A histidine in the middle of a helix, with a tyrosine just before it in the chain, is the landmark of this site on the YpoC family protein from Aquibacillus. Its ring is aromatic and can also hydrogen bond, so a binder can meet it with flat, greasy or polar groups. In this document, structures and binding effects alike were computed, not measured.

Target sequence: MFDKGKQYIAEWKRSKDTIATLYNERKYKDAVEPMLQQVTAFKKALYEVNKKNDSSRETFQSDVKDFSYKPMNVTDRVTFIEENPEQYHCYIQLNELFMELEKIYARAEIMEARNS

Starting binder sequence: MSLKEKVKEIQKNNEKLLKLLKNKNGDLEEMKKLLEKIDEQTNEAYQFVEDEGIDDEEKLDALKQGPEKNMKYYQMYKELKEEAEAQ

Here is the predicted structure of the unmutated complex.
């Protein structure tokens, strides 16, 4: 139950210090690819916890409107990271998004247990 | 320059940006330059925190406020730029 999203959250936790080091060493361009990979993983986990499929016919912004489990302002935060991944604040934001997502997963699992 | 002064400079440029965003005739190129400056200032502030080993949560929360506001202003700027390009 929610196994792939938990794996994405765990991968962020394993990777985040290495990504932070890139920013701390002013290697901002080197952070772009791993940050975009982690944003993609975050979105996949967010779809999973909401039991929704990522269709190529709809935007993330459109899909999120139907999500019951989501961080505040998630569309604007994700879009900013995707468009400005060299910016150090994007690392801060993505780490906060993953922390919020982990809490969302914990709550969603409780709700699933009650409905089983 | 102290962390407090760095935070204040970001806030000052965010205030300038907001005034331009509220002005019907606000200059998109000036908005872009402010966004680029705020990006630079934001990176320098986080670098300063790392270099100085600052772990005071209240100071770190104060630092984040400017960049978080700037994310909202960035979205407003994008909407204005897209409208201008559609004309």

The histidine is the target's His89, and its neighbor is Tyr88. Around them lie Tyr23, Asn24, Arg26 and Tyr28 on one side, and Arg77, Phe80, Glu83, Asn84 and Gln87 on the other. The starting binder, a small helical protein, covered this surface with its second and third helices. From helix 2, Asp39 hydrogen bonded to the target's Gln87, and Tyr46 lay against Tyr88, His89 and Ile92. From helix 3, Met71 and Tyr74 reached the target's Phe80, and Lys78 paired with its Glu83.

### Design 1: Asn43→Leu and Gln47→Ile

Both substitutions were on the binder's helix 2. Asn43 touched the target's Tyr28 and hydrogen bonded to the backbone of Tyr88, while Gln47 lay against Asn24 and Arg26. The pair gave a better predicted binder, and both were carried forward.

The binder shifted in the model. Leu43 now touched the target's Tyr23, Arg26, Tyr28 and Tyr88, and Ile47 kept only Asn24. Asp39 exchanged its hydrogen bond to Gln87 for bonds to the backbone of Tyr88 and His89, while Tyr46 lost His89. A greasy leucine probably suits the tyrosine-lined patch, but the two substitutions were not separated.

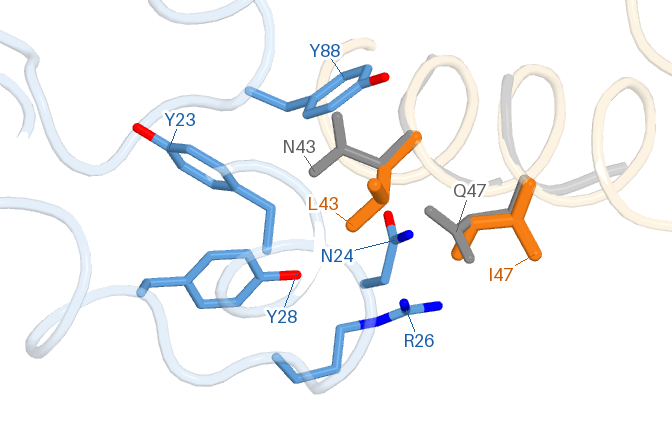
Asn43→Leu and Gln47→Ile near the target's Tyr23, Asn24, Arg26, Tyr28 and Tyr88, with the old side chains in gray, the new ones in orange and the target's residues in blue; the old binder is laid onto the new pose. Here and below, any dashes link polar atoms that lie close in one sampled model; the text goes by what most predictions agree on, which may be fewer bonds.

### Design 2: Leu43→Lys

This substitution returned to position 43, where Leu43 filled the space between the target's Tyr23, Arg26, Tyr28 and Tyr88. It was predicted to be harmless, about level with the best design so far, which stayed unchanged with Leu43.

Lys43 still lay against the target's Tyr23 and Tyr88, and hydrogen bonded to Tyr28 and to the backbone of Tyr23. Its charge also sat near that of the target's Arg26. The new hydrogen bonds may have offset that repulsion and the lost greasy contact.

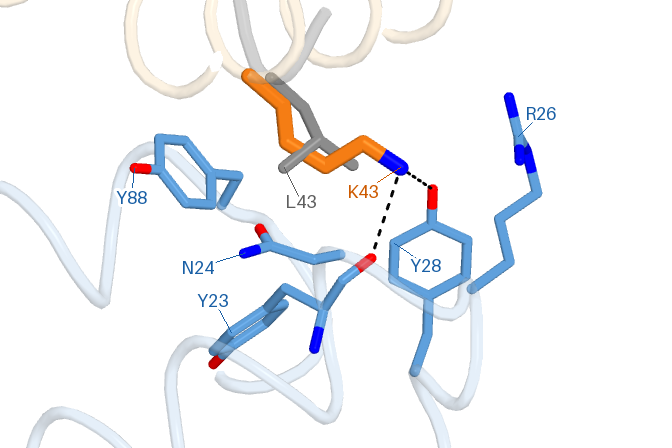
Leu43→Lys among the target's Tyr23, Asn24, Arg26, Tyr28 and Tyr88.

### Design 3: Glu50→Leu and Asn70→Leu

Glu50, near the end of helix 2, had no steady contact with the target. Asn70, on helix 3, lay against the target's His89. Together, the substitutions were strongly disfavored by the calculation, and the best design so far was kept.

Leu70 still touched His89, and Leu50 made no steady contact. Elsewhere, the binder's Glu40 even gained a salt bridge to the target's Arg26. The contacts do not explain the large drop, nor which leucine was responsible.

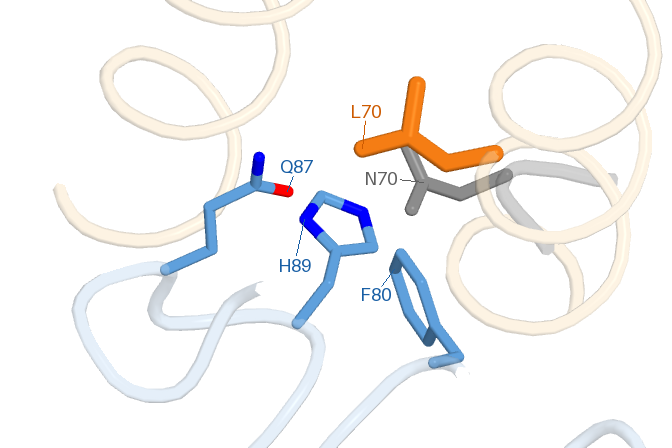
Asn70→Leu beside the target's Phe80, Gln87 and His89.

### Design 4: Tyr46→Arg and Leu60→Ile

Tyr46, on helix 2, lay against the target's Tyr88 and Ile92. Leu60 had no steady contact with the target. The combination was a far poorer predicted binder and was not carried forward.

Arg46 touched the same two target residues, but the binder's Tyr74 lost its hydrogen bond to Glu83. One plausible factor is the placing of a charge where an aromatic ring had met a largely greasy surface. The change at position 60 could also have contributed.

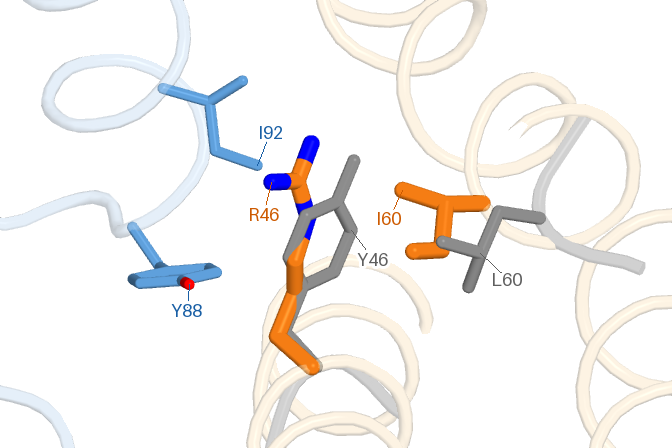
Tyr46→Arg and Leu60→Ile, with the target's Tyr88 and Ile92.

### Design 5: Asp39→Thr

Asp39, on helix 2, was among the best-connected residues of the binder. It touched the target's Gln87, Tyr88 and His89, and hydrogen bonded to His89 and to the backbone of both Tyr88 and His89. Replacing it with threonine was predicted to be very harmful, so Asp39 stayed.

The model no longer placed the binder reliably, so no new contacts can be read. Threonine lacks aspartate's negative charge, and probably could not replace its set of hydrogen bonds.

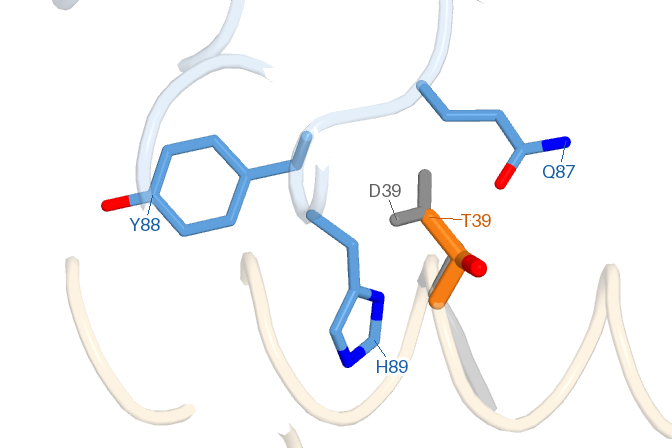
Asp39→Thr near the target's Gln87, Tyr88 and His89, with the variant laid onto the earlier design's pose.

### Design 6: Leu43→Ser

Position 43 was tested again, this time with a small polar residue in place of the leucine that touched the target's Tyr23, Arg26, Tyr28 and Tyr88. The calculation strongly disfavored it, and Leu43 was retained.

No dependable pose was found for the variant. Serine is much smaller than leucine or lysine, and likely left the space between the tyrosines poorly filled.

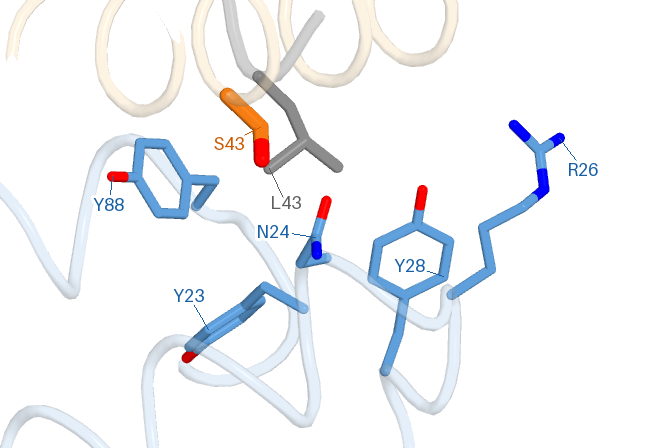
Leu43→Ser facing the target's Tyr23, Asn24, Arg26, Tyr28 and Tyr88.

### Design 7: Leu43→Thr and Asn70→Asp

Leu43 held the same four target residues as before, and Asn70 touched His89 from helix 3. With both replaced, the design was a far poorer predicted binder than the best design so far, which was left as it was.

Its placement on the target was too uncertain to give contacts. Threonine is shorter than leucine and may have filled the patch less well, but the added charge at position 70 could equally have mattered.

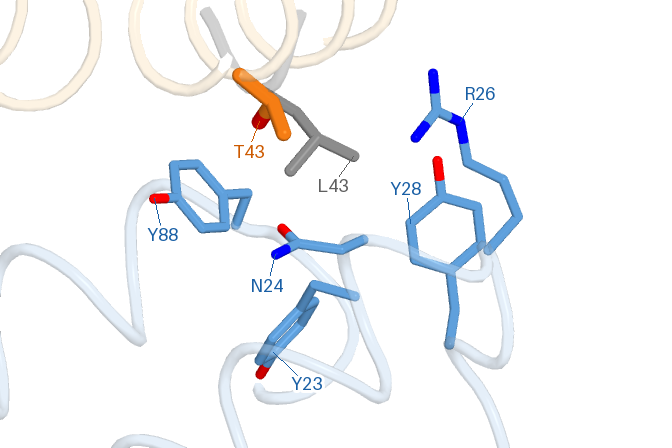
Leu43→Thr near the target's Tyr23, Asn24, Arg26, Tyr28 and Tyr88, with the variant laid onto the earlier design's pose.

### Design 8: Leu43→Ile and Pro67→Val

Here, leucine gave way to its isomer at position 43, and Pro67, which lay against the target's His89 and Ile92 from helix 3, became valine. The pair was predicted to be very harmful, and neither substitution was kept.

The variant had no reliable pose. Both new residues are greasy, so loss of greasy character cannot be the reason; a difference in side-chain shape is possible, at either position.

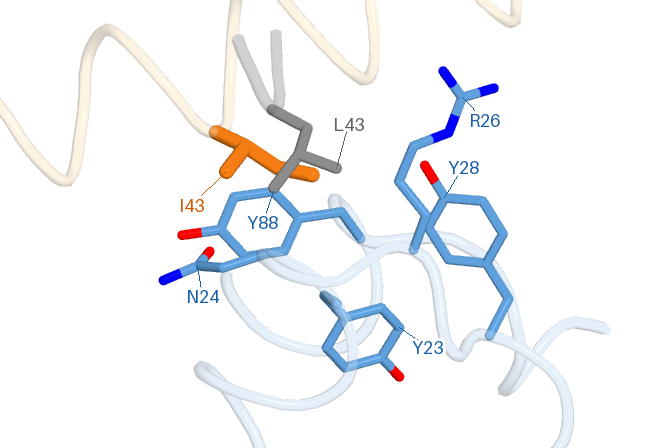
Leu43→Ile against the target's Tyr23, Asn24, Arg26, Tyr28 and Tyr88.

### Design 9: Tyr74→Trp

Tyr74, on helix 3, touched the target's Phe80 and Asn84 and hydrogen bonded to Glu83 and Asn84. Exchanging it for tryptophan gave a far poorer predicted binder, and Tyr74 remained.

The modelled complex was not trustworthy enough to show what tryptophan touched. It keeps the aromatic character but is bulkier and has no hydroxyl, so it may have fitted less well or lost hydrogen bonds.

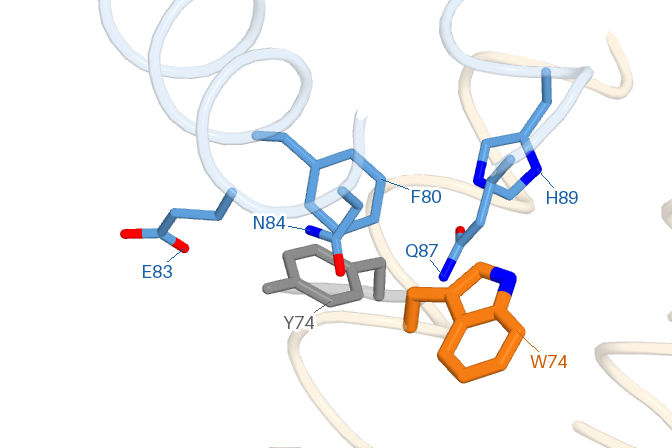
Tyr74→Trp near the target's Phe80, Glu83, Asn84, Gln87 and His89.

### Design 10: Thr42→Met and Met71→Glu

Thr42, on helix 2, touched the target's Tyr88 and His89 and hydrogen bonded to His89. Met71, on helix 3, lay against Arg77 and Phe80. Changing both was strongly disfavored by the calculation, and the best design so far still stood.

Met42 kept only His89. Glu71 held Arg77 and Phe80 and added a hydrogen bond to the target's Gln93. A charged group against the ring of Phe80 may have been costly, though the loss of Thr42's hydrogen bond is an equally open explanation.

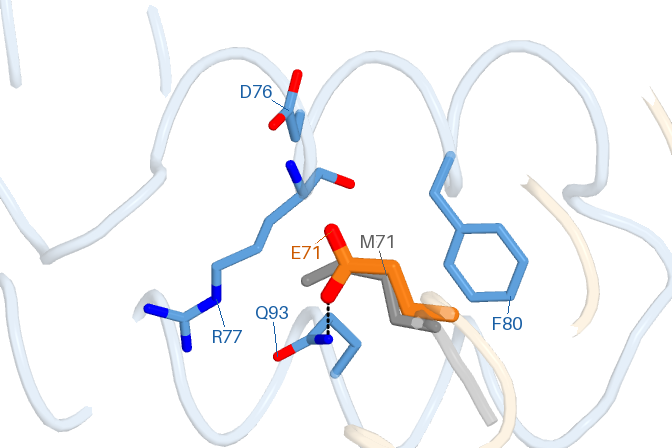
Met71→Glu beside the target's Asp76, Arg77, Phe80 and Gln93.

### Design 11: Leu43→Phe and Tyr46→Phe

Two phenylalanines were placed one helical turn apart. Leu43 had touched the target's Tyr23, Arg26, Tyr28 and Tyr88; Tyr46 had touched Tyr88 and Ile92. The pair was predicted to be very harmful and was dropped.

No confident contacts came from the model. Phenylalanine is bulkier than leucine and may not have fitted at position 43, but the missing hydroxyl at position 46 was tested only alongside it.

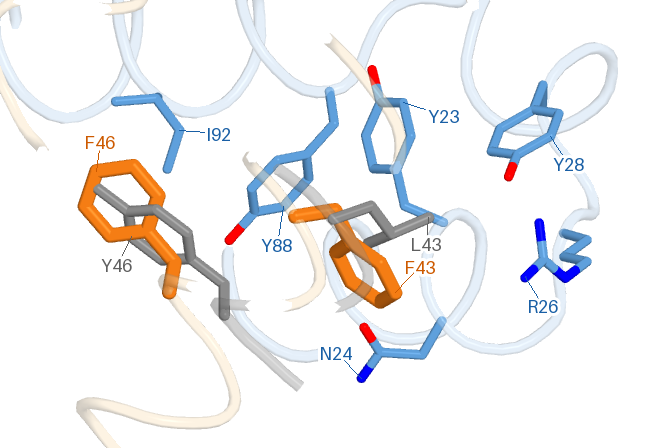
Leu43→Phe and Tyr46→Phe with the target's Tyr23, Asn24, Arg26, Tyr28, Tyr88 and Ile92.

### Design 12: Asp39→Asn and Leu43→Phe

Phenylalanine at position 43 was now paired with asparagine at 39, where Asp39 hydrogen bonded to the target's His89 and to the backbone of Tyr88 and His89. The result was a far poorer predicted binder, and both original residues stayed.

Again the pose was unreliable. Asparagine is close to aspartate in size but uncharged, so loss of the charge may have hurt; the bulk at position 43 is another candidate.

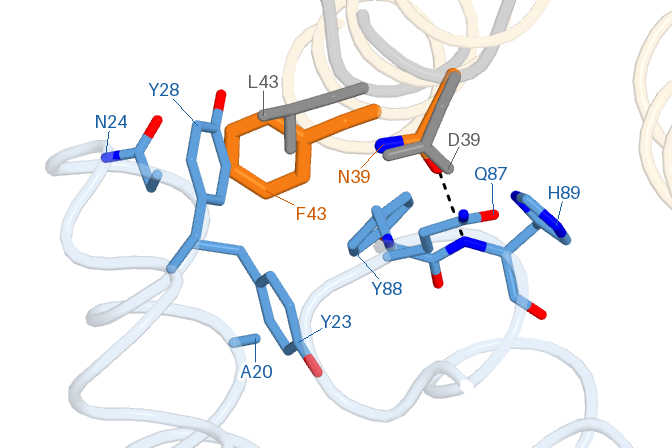
Asp39→Asn and Leu43→Phe near the target's Ala20, Tyr23, Asn24, Tyr28, Gln87, Tyr88 and His89.

### Design 13: Ile38→Met and Asp39→Glu

Ile38 made only slight contact with the target's His89, while its neighbor Asp39 held Gln87, Tyr88 and His89. The calculation strongly disfavored this pair too, and it was not adopted.

Glu39 kept all the hydrogen bonds of Asp39 but no longer lay against Tyr88. Leu43 moved off Tyr28 onto Asn24, and Tyr74 lost its bond to Glu83. The longer acid may have disturbed the fit nearby, although Met38 could have played a part.

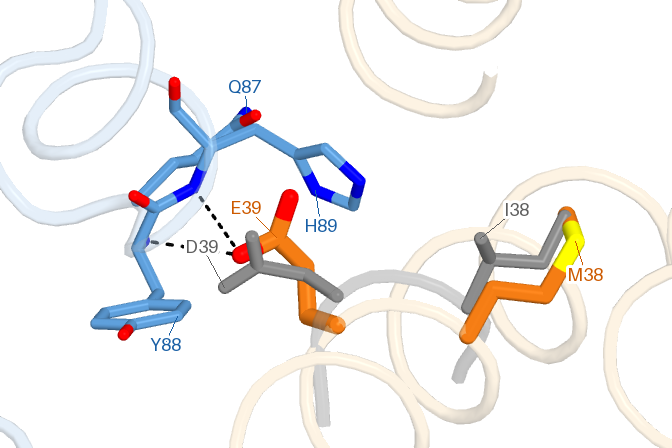
Ile38→Met and Asp39→Glu beside the target's Gln87, Tyr88 and His89.

### Design 14: Asp39→Val

This substitution put a greasy residue in place of Asp39 and its hydrogen bonds to the target's His89 and the backbone of Tyr88 and His89. It was predicted to be very harmful, and Asp39 was kept.

The variant could not be placed with confidence. Valine's side chain cannot hydrogen bond, so the loss of those bonds is the likely reason.

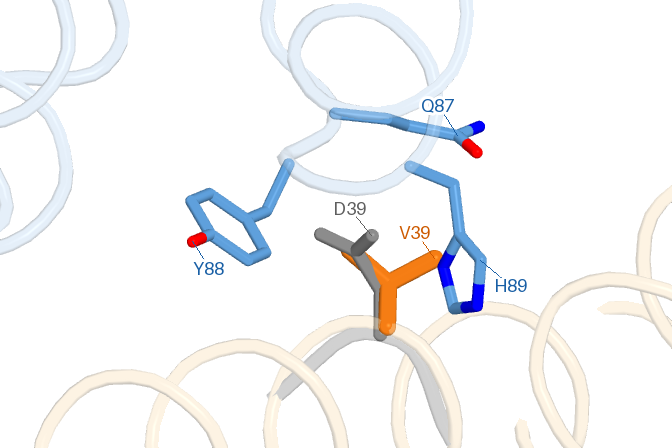
Asp39→Val near the target's Gln87, Tyr88 and His89, with the variant laid onto the earlier design's pose.

### Design 15: Thr42→Asp and Glu50→Lys

Thr42 touched the target's Tyr88 and His89 and hydrogen bonded to His89; Glu50 had no steady target contact. Together, the substitutions made a far poorer predicted binder, leaving the best design so far in place.

Asp42 reproduced the contacts of Thr42, and Asn70 gained a hydrogen bond to His89. Tyr46 lost Ile92, but this seems too little to account for so large a fall.

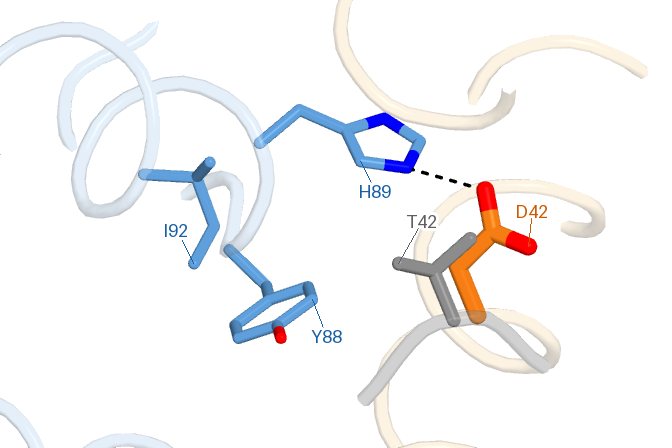
Thr42→Asp near the target's Tyr88, His89 and Ile92.

### Design 16: Pro67→Leu and Asn70→Glu

Both positions were on helix 3: Pro67 lay against the target's His89 and Ile92, and Asn70 against His89. The double substitution was strongly disfavored by the calculation, and both residues were retained.

The model offered no firm pose, so the contacts cannot say which change did the damage. Glutamate's charge beside the target's aromatic residues is one possible cause.

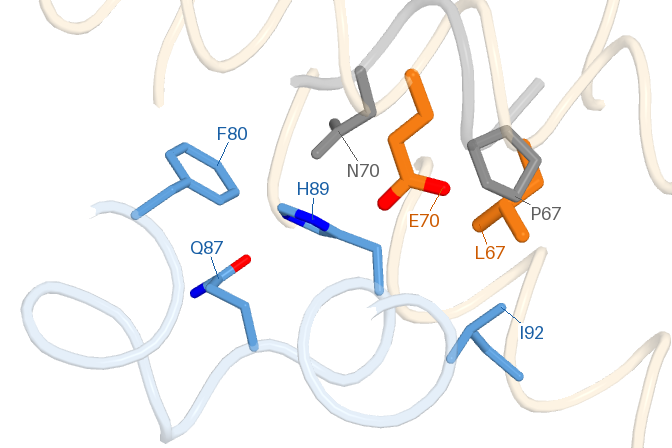
Pro67→Leu and Asn70→Glu with the target's Phe80, Gln87, His89 and Ile92.

### Design 17: Asn70→Tyr

Asn70 was replaced on its own, by a large aromatic residue. It had touched only the target's His89. This was a far better predicted binder than the best design so far, and Tyr70 was carried forward.

Tyr70 lay against both Phe80 and His89 and hydrogen bonded to Gln87, while Thr42 lost its hydrogen bond to His89. The gain probably came from the tyrosine's combination of a broad greasy ring and a polar hydroxyl.

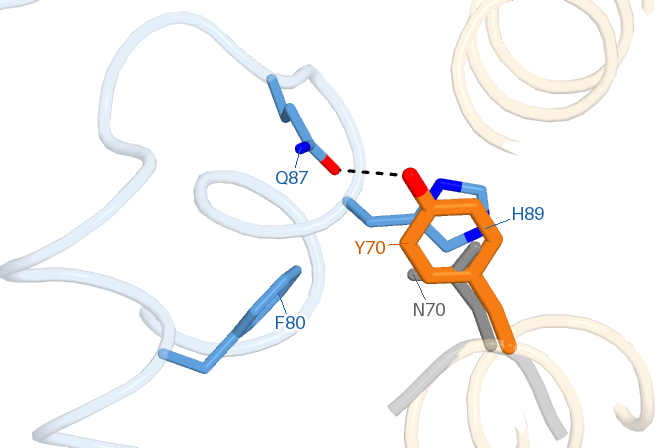
Asn70→Tyr against the target's Phe80, Gln87 and His89.

### The overall best

Design 17 was the overall best, and a far better predicted binder than the starting design. It carried Asn43→Leu, Gln47→Ile and Asn70→Tyr.

Final binder sequence: MSLKEKVKEIQKNNEKLLKLLKNKNGDLEEMKKLLEKIDEQTLEAYIFVEDEGIDDEEKLDALKQGPEKYMKYYQMYKELKEEAEAQ

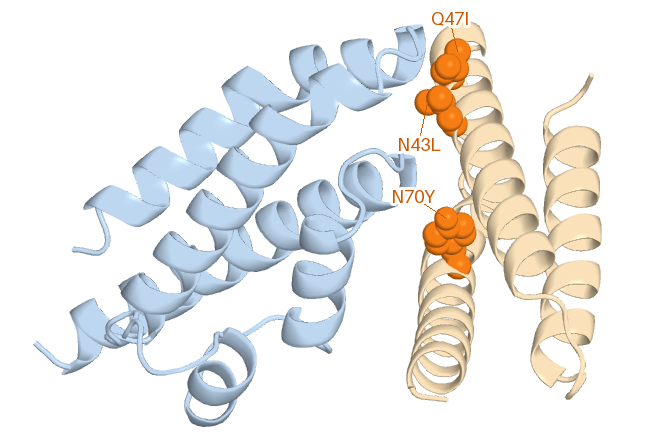
The whole final complex, with the target in pale blue, the binder in pale orange and the side chains that differ from the start as orange spheres.

### What this target wants from a binder

The predictions favor two helices that close around the target's Tyr88 and His89. At position 39 they favor aspartate: threonine and valine each failed alone, and asparagine and glutamate failed in pairs. A short acid that hydrogen bonds to His89 and the nearby backbone seems to be needed.

Position 43 wants a side chain long enough to fill the patch formed by Tyr23, Arg26, Tyr28 and Tyr88. Leucine served well and lysine about equally, while serine was far worse. Threonine, isoleucine and phenylalanine also look risky, though they were tested only in pairs.

Position 70 favors tyrosine, which reaches Phe80, His89 and Gln87. Leucine, aspartate and glutamate there all came in failed pairs, so the case against them is weaker. At position 74, tyrosine is preferred to tryptophan, alongside Phe80, Glu83 and Asn84.

Keeping Tyr46, Pro67, Met71 and Thr42 is the cautious choice, since every design that changed one of them was much poorer, but always with a second substitution. Ile47 arrived with Leu43, so its own value is unknown. Above all, matching contacts is no guarantee: several variants kept most of them and were still strongly disfavored.